A lone tryptophan, set on a strand, is the only aromatic residue in this site on the KANL3/Tex30 alpha/beta hydrolase-like domain-containing protein from Oceanospirillales. The rest of the site is loops and helices, where a few hydrophobic side chains lie among many charged ones. The binder is a nanobody, and residues are numbered sequentially along each chain, not by an antibody scheme. Every structure and binding outcome here is computed, not measured.

Target sequence: MIIEGRAEKARILLAHGAGAPMDSLFMTQLAAALATDGVEVIRFEFPYMQKRRIDGKKRPPDRQGVLLEYFTRLIEQFSHDGLPLWLAGKSMGGRMATMLADHPAVTGCFVYGYPFYPPGKQDRPRIEHLFSVSKPIHIFQGCRDNLGRKEVVDEYRLSGSVALHWLVDGDHDLKPRKITGITQDEHIADAVESTLKIINRHH

Starting nanobody: QVQLQESGGGLVQAGGSLRLSCVASGRTLSDDIIVWFRQAPGKERKFVAAIMGEATSYAESVKGRFTISRDNAKNTVHLQMNSLKPEDTAVYYCHSLDLDGENEYWGKGTQVTVSS

Computed backbone of the complex, before any changes:
């Protein structure tokens, strides 16, 4: 695992997406930007990705139960010092975080690109637990994300604890088209700024 | 034929405010991505603020000072510019882009000049 920043205000457990390791370009940029102002950021890898790092063999993601069990062990490992603990993740990792939001040791969640539905299957959204969640969940979503486009997601009636933060023209990696003049770096910076402001309001 | 018309530019002292408007004819803006760009003398045209539905984005240099909004009933997009600085001096352009990115339209621009 990779640990950055100082554990003064809060701690973030930051989960990777299905296809990329904790040290991908996106995850490295995101973690470095978050690890400021007294926020400690902990990047980790789920068991399937740890095995891939050791032997180089590609594997499908672990089954959901395995992902959740591993994430829960990290919550319990990093929740003993009284600091607010936030869960965060990109795509799959963010969805796993939201499924653990109501754990007593968790303050809330940040998701960077929530995978609301499989590609081409927008009638089967992965939102059931989001109707009743009581902890704050903040989803930073590109308006053109093929796994959760704004016009589709706006029709969901999620819990009042779930806030959508829309990024103009962003895709699933929060990347806008060049013609807009907006950059992926600017969208990531906006999401981080909002994340840090939210953490500060809670402490 | 599609036309975008900017208005509301002018000369203002530092710390002052201006409100820019972009009105479209020949096209409904409500489904488009609207981007304000600005171009200072000798500089490249740069992103200032964007709106897509209710989603908004801002360049770092204008966050907290500028607000983009849309009035769909009037087919108009506004840029409220507060706490203006001399470095905000530029020609401001309204840009409209359909969701597929195939059709784009530009206004002729409006000059904003901020004196110290």
């Amino acid at each position: 695992m990779i640990i950055e920043g100082r554990a003064e205000k809060a701690r973030i457990l930051l989960a990777h997406g299905a296809g990329a390791p904790m040290d991908s370009l996106f995850m490295t940029q995101l973690a470095a930007a978050l690890a400021t102002d007294g926020v400690e950021v902990i990047r980790f890898e789920f068991p399937y990705m740890q095995k891939r790092r050791i032997d180089g063999k590609k594997r499908p993601p672990d089954r959901q139960g395995v992902l959740l069990e591993y994430f829960t062990r990290l919550i319990e490992q990093f929740s003993h010092d009284g600091l607010p603990l936030w869960l965060a993740g990109k795509s799959m990792g963010g969805r796993m975080a939201t499924m653990l939001a109501d754990h007593p040791a968790v303050t809330g969640c940040f998701v960077y690109g929530y995978p609301f539905y499989p590609p081409g299957k927008q009638d089967r959204p992965r939102i059931e637990h989001l109707f009743s969640v009581s902890k704050p969940i903040h989803i930073f979503q590109g308006c053109r994300d093929n796994l959760g486009r704004k016009e589709v997601v706006d029709e969901y009636r999620l819990s009042g604890s779930v806030a959508l933060h829309w990024l103009v023209d962003g895709d699933h990696d929060l990347k806008p088209r060049k013609i807009t003049g907006i950059t992926q770096d600017e969208h990531i910076a906006d999401a981080v700024e909002s994340t840090l402001k939210i953490i500060n309001r809670h402490h | 034929q599609v036309q975008l018309q900017e208005s509301g530019g002018g000369l203002v002292q530092a710390g002052g405010s201006l409100r820019l408007s972009c009105v479209a004819s020949g096209r409904t803006l409500s489904d488009d991505i609207i981007v304000w760009f600005r171009q200072a003398p000798g500089k490249e045209r740069k992103f200032v603020a964007a709106i897509m539905g209710e989603a908004t984005s801002y360049a770092e240099s204008v966050k907290g000072r500028f607000t983009i909004s849309r009035d769909n009933a009037k087919n108009t997009v506004h840029l409220q510019m507060n706490s203006l600085k001399p470095e905000d001096t530029a020609v401001y352009y309204c840009h409209s882009l359909d969701l597929d990115g195939e059709n784009e339209y530009w206004g002729k621009g409006t000059q904003v000049t901020v004196s110290s």

In the starting model, the binder's CDR2 lies against the target's Cys143, Trp166 and Val168, while CDR3 meets Arg177 and Ile179. The binder's framework contributes too: Phe37 and Phe47 cover the target's stretch from Thr180 to Ile182, and Lys63 pairs with the target's Asp190 and Glu193. Each variant makes one edit to the working design, the best so far, and is compared with it.

The first variant puts aspartate in place of Glu104 in CDR3, and by the model's reckoning it is a stronger binder. Both acids rest against the target's Ile179, so the new contacts appear elsewhere. The binder's Val35 reaches the target's Ile182, and its Tyr58 and Lys63 form hydrogen bonds with Asp190, each involving backbone atoms. The shorter side chain may let the nanobody settle a little differently. Asp104 joins the working design.

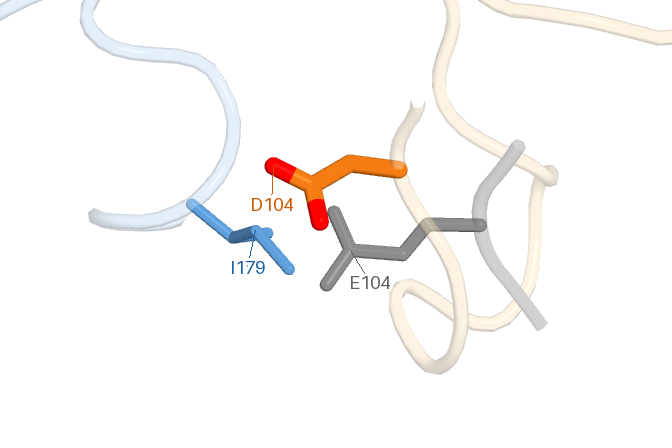
Aspartate in place of Glu104 beside Ile179, with the old side chain in gray, the new one in orange and the target in blue. In every panel, a dashed line is a polar contact in that particular model; the text goes by what most predictions agree on, which may be fewer bonds.

From what the model says, tryptophan in place of Val35 in CDR1 likely diminishes binding sharply. Valine touches the target's Ile182, whereas the tryptophan variant has no reliable binding orientation from which to read contacts. A large, rigid indole probably cannot fit here. Val35 stays.

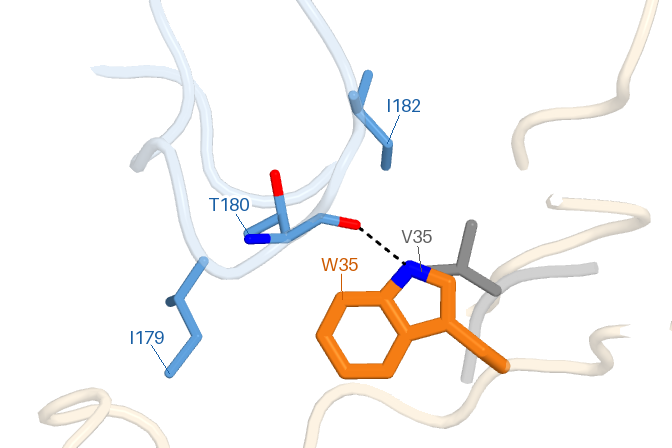
Tryptophan in place of Val35, with the target's Ile179, Thr180 and Ile182.

For lysine in place of Ser57 in CDR2, the predicted verdict is beneficial. Serine lies against the target's Val168 and hydrogen-bonds to its backbone. Lysine gives up that bond, but runs along both Val168 and Ile182 and forms a salt bridge with Asp190. A hydrocarbon stem with a positive tip seems well suited to a hydrophobic patch bordered by an acid.

Other contacts shift as well. The binder's Glu54 pairs with the target's Lys150, and its Phe37 and Phe47 gain contact with Thr180 and Gly181. Meanwhile Val35, Phe47 and Ala50 lose touch with the target's Ile182, Glu186 and Val168, respectively. Lys57 is carried forward.

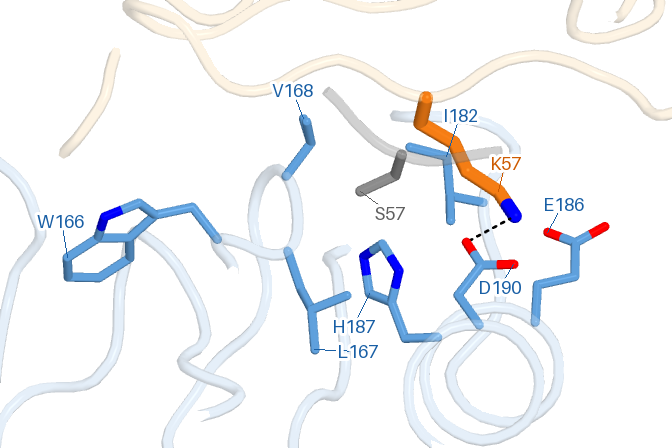
Lysine in place of Ser57, with target residues including Val168, Ile182 and Asp190.

Glutamate in place of Met52 in CDR2 is computed to bind more weakly. Methionine sits against the target's Cys143. Glutamate keeps that contact, adds Val168 and hydrogen-bonds to the backbone of Asp169. The extra contacts may not repay the cost of drawing a charge out of water into largely nonpolar surroundings, so a busier interface need not be a better one. Met52 stays.

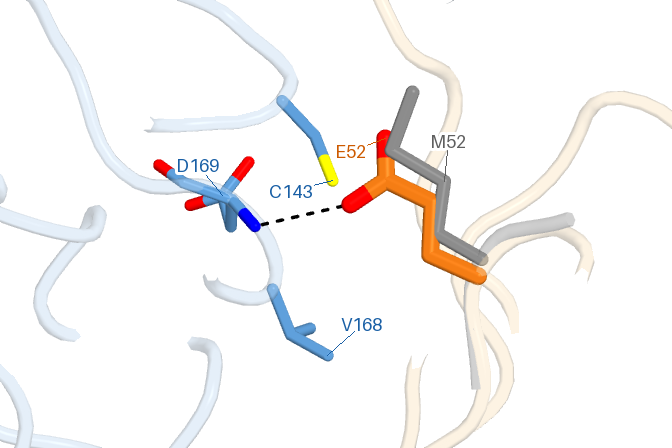
Glutamate in place of Met52, with the target's Cys143, Val168 and Asp169.

With alanine in place of Leu99 in CDR3, predicted binding is about flat. Leucine leans on the target's Arg144 and makes a backbone hydrogen bond to it, while alanine only grazes Arg144 and Arg177. Losing most of the side chain costs so little that it is probably not an anchor. The working design keeps Leu99.

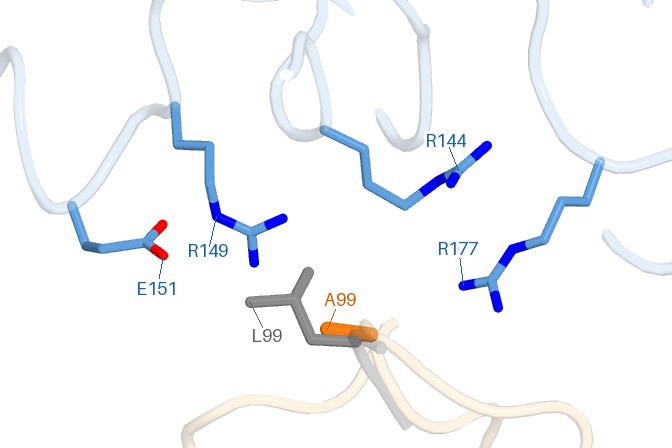
Alanine in place of Leu99, with the target's Arg144, Arg149, Glu151 and Arg177.

By the model's reckoning, leucine in place of Met52 gives about as good a binder as the working design. Leucine meets the target's Cys143 just as methionine does. This suggests that a medium-sized nonpolar side chain is enough, with no special need for sulfur. Without a gain, the edit is not kept.

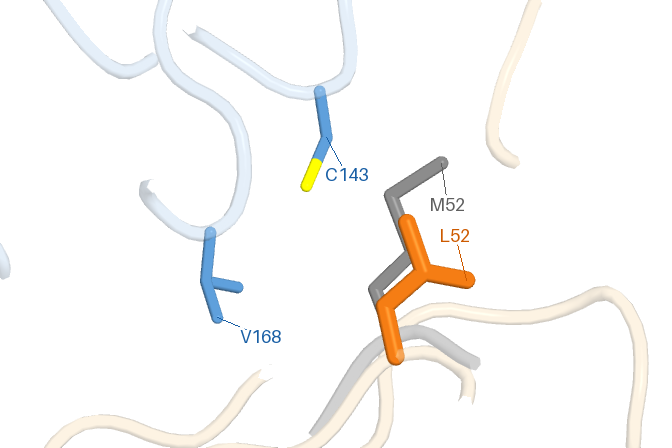
Leucine in place of Met52, near the target's Cys143 and Val168.

Phenylalanine in place of Ile33 in CDR1 likely weakens binding severely, the model says. Isoleucine only brushes the target's Val168, Asp169 and Arg177, and with phenylalanine the model finds no convincing complex. Light contact does not guarantee spare room, and the ring may crowd the target or disturb the binder's own loops. Ile33 stays.

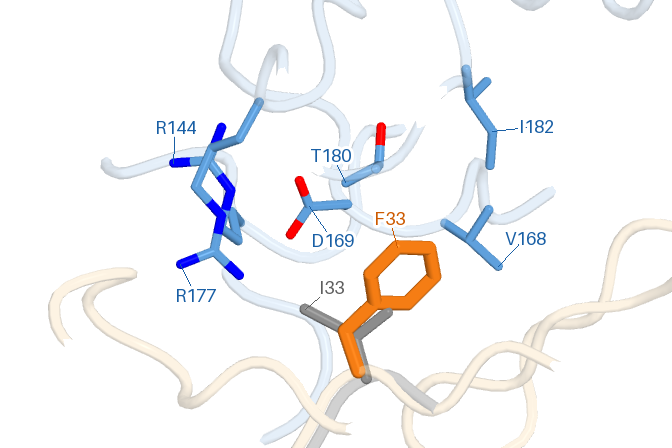
Phenylalanine in place of Ile33, with target residues including Val168, Asp169 and Arg177.

The computed verdict on isoleucine in place of Val35 is inconsequential. In the current working design, valine scarcely reaches the target's Thr180, and isoleucine makes firmer contact with it. One more methylene apparently fits where tryptophan does not, but it earns no clear advantage, and Val35 remains.

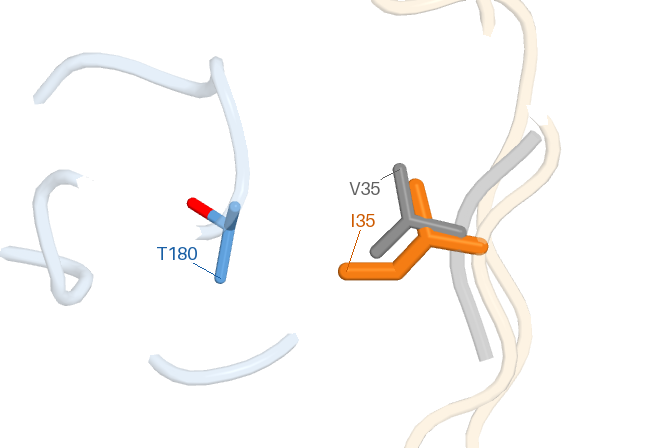
Isoleucine in place of Val35, beside the target's Thr180.

For arginine in place of Ile33, the calculation gives far weaker binding. Isoleucine's light contacts give way to a complex too uncertain to interpret. The target's Asp169 might look like a partner for arginine, but its Arg177 is also close. Since phenylalanine fares badly too, the simplest inference is that this position needs a compact side chain. The edit is dropped.

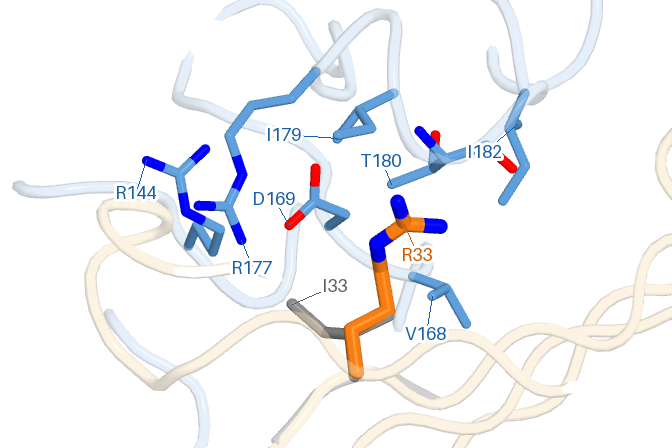
Arginine in place of Ile33, overlaid on the working design's pose, with target residues including Val168, Asp169 and Arg177.

With glutamate in place of Leu97 in CDR3, predicted binding falls steeply. Leucine nestles against the target's Arg177 and Ile179, while the glutamate variant cannot be placed on the target with confidence. Although an arginine is nearby, the position probably serves as nonpolar cover for Ile179, a job for which a carboxylate is poorly suited. Leu97 stays.

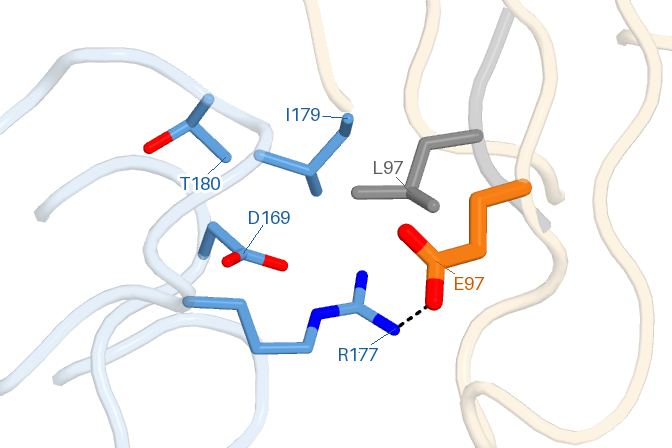
Glutamate in place of Leu97, with the target's Asp169, Arg177, Ile179 and Thr180.

Methionine in place of Asp104 makes a weaker binder by the model's reckoning. Both residues touch the target's Ile179, so the contacts do not explain the loss. Aspartate outperforms both glutamate and methionine, which hints that a short side chain matters more here than matching a hydrophobic neighbor. Asp104 is retained.

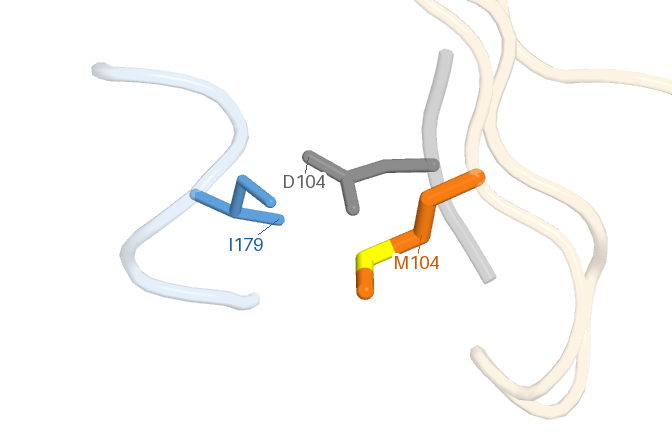
Methionine in place of Asp104, beside the target's Ile179.

According to the model, tryptophan in place of Met52 likely reduces binding greatly. It keeps methionine's contact with the target's Cys143 and extends to Lys150 and Trp166, and the binder's Glu54 no longer sits near the like-charged Asp154 of the target. Those changes look favorable and do not account for the result. The indole may simply be too bulky for CDR2 to sit comfortably. Met52 stays.

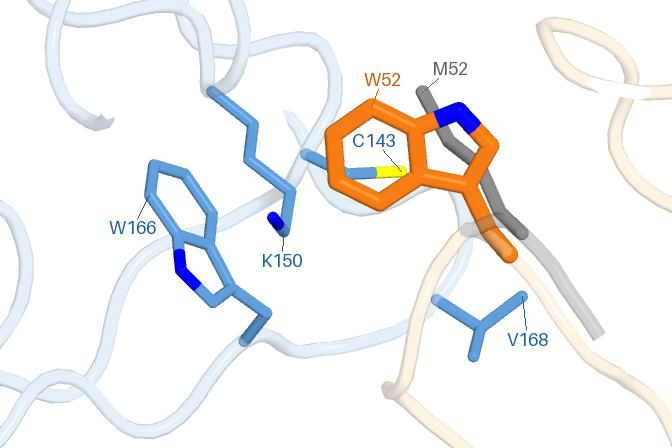
Tryptophan in place of Met52, with the target's Cys143, Lys150, Trp166 and Val168.

The predicted verdict on valine in place of Leu97 is neutral. Valine keeps leucine's contact with the target's Ile179 but not with Arg177, and the binder's Phe37 slips away from Thr180. Read alongside the glutamate result, this suggests that nonpolar contact with Ile179 is the main job of position 97. The working design keeps its leucine.

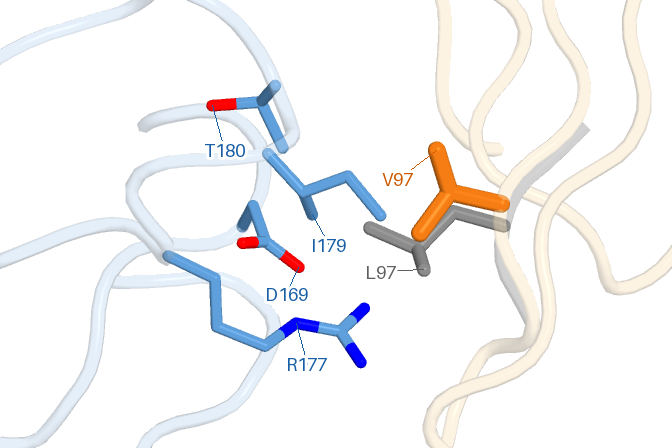
Valine in place of Leu97, with the target's Asp169, Arg177, Ile179 and Thr180.

Computed binding is weaker with glutamate in place of Leu99. The backbone hydrogen bond to the target's Arg144 survives, another forms to Arg177, and the new acid makes a salt bridge with Arg149. However, it also comes close to the target's Glu151 and loses leucine's packing against Arg144. Alanine sheds that packing at little cost, so the charge is the likelier problem, through repulsion or lost hydration. Leu99 stays.

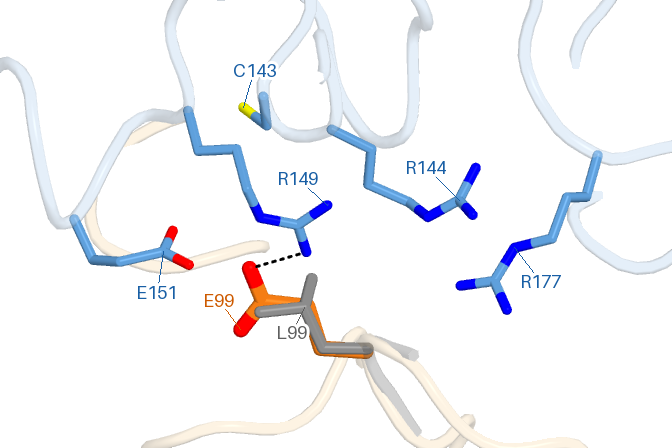
Glutamate in place of Leu99, with target residues including Arg144, Arg149, Glu151 and Arg177.

With valine in place of Ala55 in CDR2, predicted binding goes up. Alanine touches only the target's Trp166, whereas valine also reaches Cys143, Lys150 and Val168. Its two extra methyl groups appear to fill a small hollow lined by these residues, covering nonpolar surface without burying a charge. Val55 enters the working design.

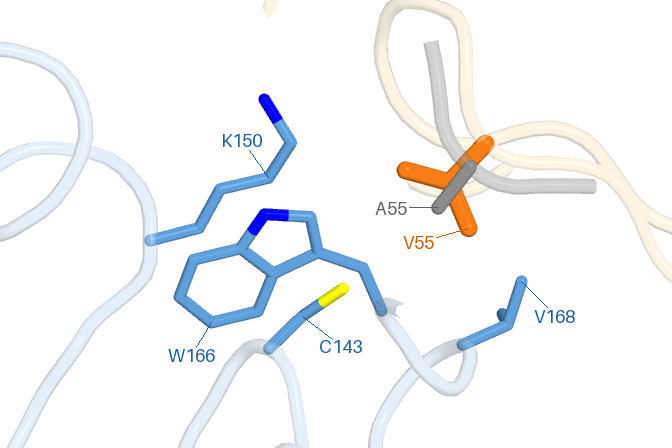
Valine in place of Ala55, with the target's Cys143, Lys150, Trp166 and Val168.

By the model's reckoning, threonine in place of Asp98 in CDR3 binds about as well as the working design. Aspartate makes a backbone hydrogen bond to the target's Arg177, which threonine hardly contacts. The binder's Met52 gains contact with the target's Val168, while its Ile33 and Leu99 lose their packing against Asp169 and Arg144, and its Asp100 loses a salt bridge with Arg149. These contacts seem to be either minor or readily offset. Asp98 remains.

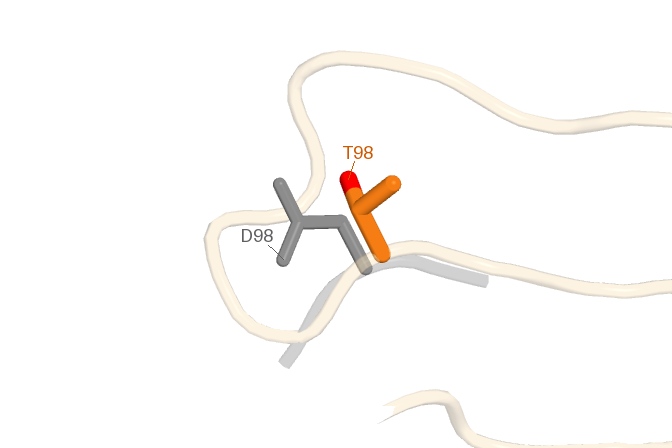
Threonine in place of Asp98, with no target residue close enough to be drawn.

The model says that tyrosine in place of Val55 likely diminishes binding drastically. Valine fits among the target's Cys143, Lys150, Trp166 and Val168, but tyrosine yields no dependable arrangement of the two proteins. A hollow that rewards the step from alanine to valine is probably too small for an aromatic ring. Val55 stays.

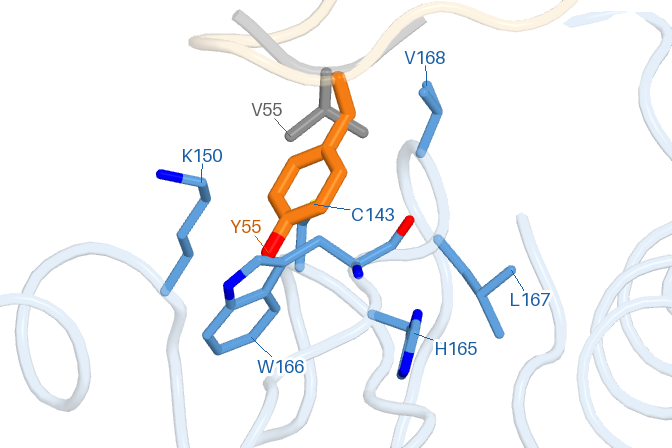
Tyrosine in place of Val55, overlaid on the working design's pose, with target residues including Cys143, Lys150, Trp166 and Val168.

For threonine in place of Val35, the computed verdict is little or no change. Like valine, threonine only skims the target's Thr180, and the binder's Phe37 loses its contact with that residue. Threonine has nearly valine's shape but carries a hydroxyl, so size seems to matter more here than strict hydrophobicity. The edit is not kept.

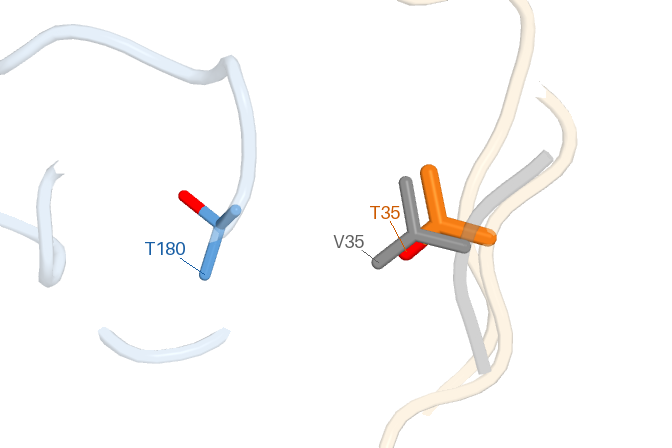
Threonine in place of Val35, beside the target's Thr180.

The best design overall carries three edits: aspartate in place of Glu104, lysine in place of Ser57 and valine in place of Ala55. It is predicted to bind far better than the starting nanobody, and its interface is modelled with confidence.

Final nanobody: QVQLQESGGGLVQAGGSLRLSCVASGRTLSDDIIVWFRQAPGKERKFVAAIMGEVTKYAESVKGRFTISRDNAKNTVHLQMNSLKPEDTAVYYCHSLDLDGENDYWGKGTQVTVSS

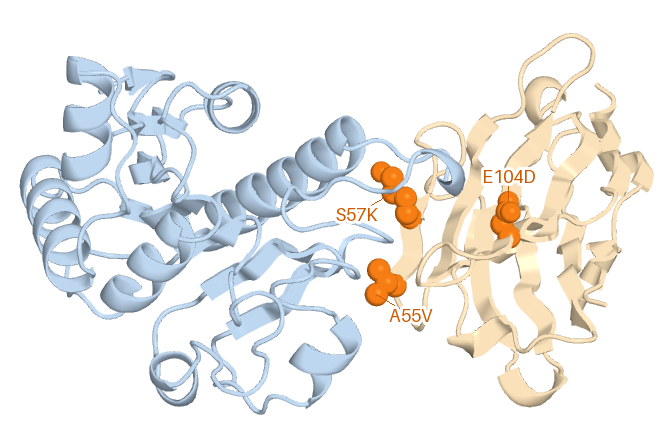
The whole final complex, with the target in pale blue, the binder in pale orange and the side chains that differ from the start as orange spheres.

For this target, the predictions favor closely fitted aliphatic side chains on the nonpolar patches, with charges at their edges. In CDR2, that means valine at binder position 55 among the target's Cys143, Lys150, Trp166 and Val168, and methionine or leucine at 52 against Cys143. Lysine at 57 crosses the target's Val168 and Ile182 to reach Asp190. In CDR3, they favor leucine or valine at 97 and the short aspartate at 104, both against the target's Ile179. In CDR1, position 33 does best with its isoleucine, while 35 accepts valine, isoleucine or threonine.

The binder's Phe37 and Phe47 cover the target's Thr180 to Ile182, and its Glu54 and Lys63 pair with Lys150 and Glu193, though no variant tests these positions. Binder positions 98 and 99 are more forgiving, accepting threonine and alanine, respectively. The predictions argue against aromatic rings at 33, 35, 52 and 55, arginine at 33, methionine at 104, and glutamate at 52, 97 or 99, even where it offers a new hydrogen bond or salt bridge.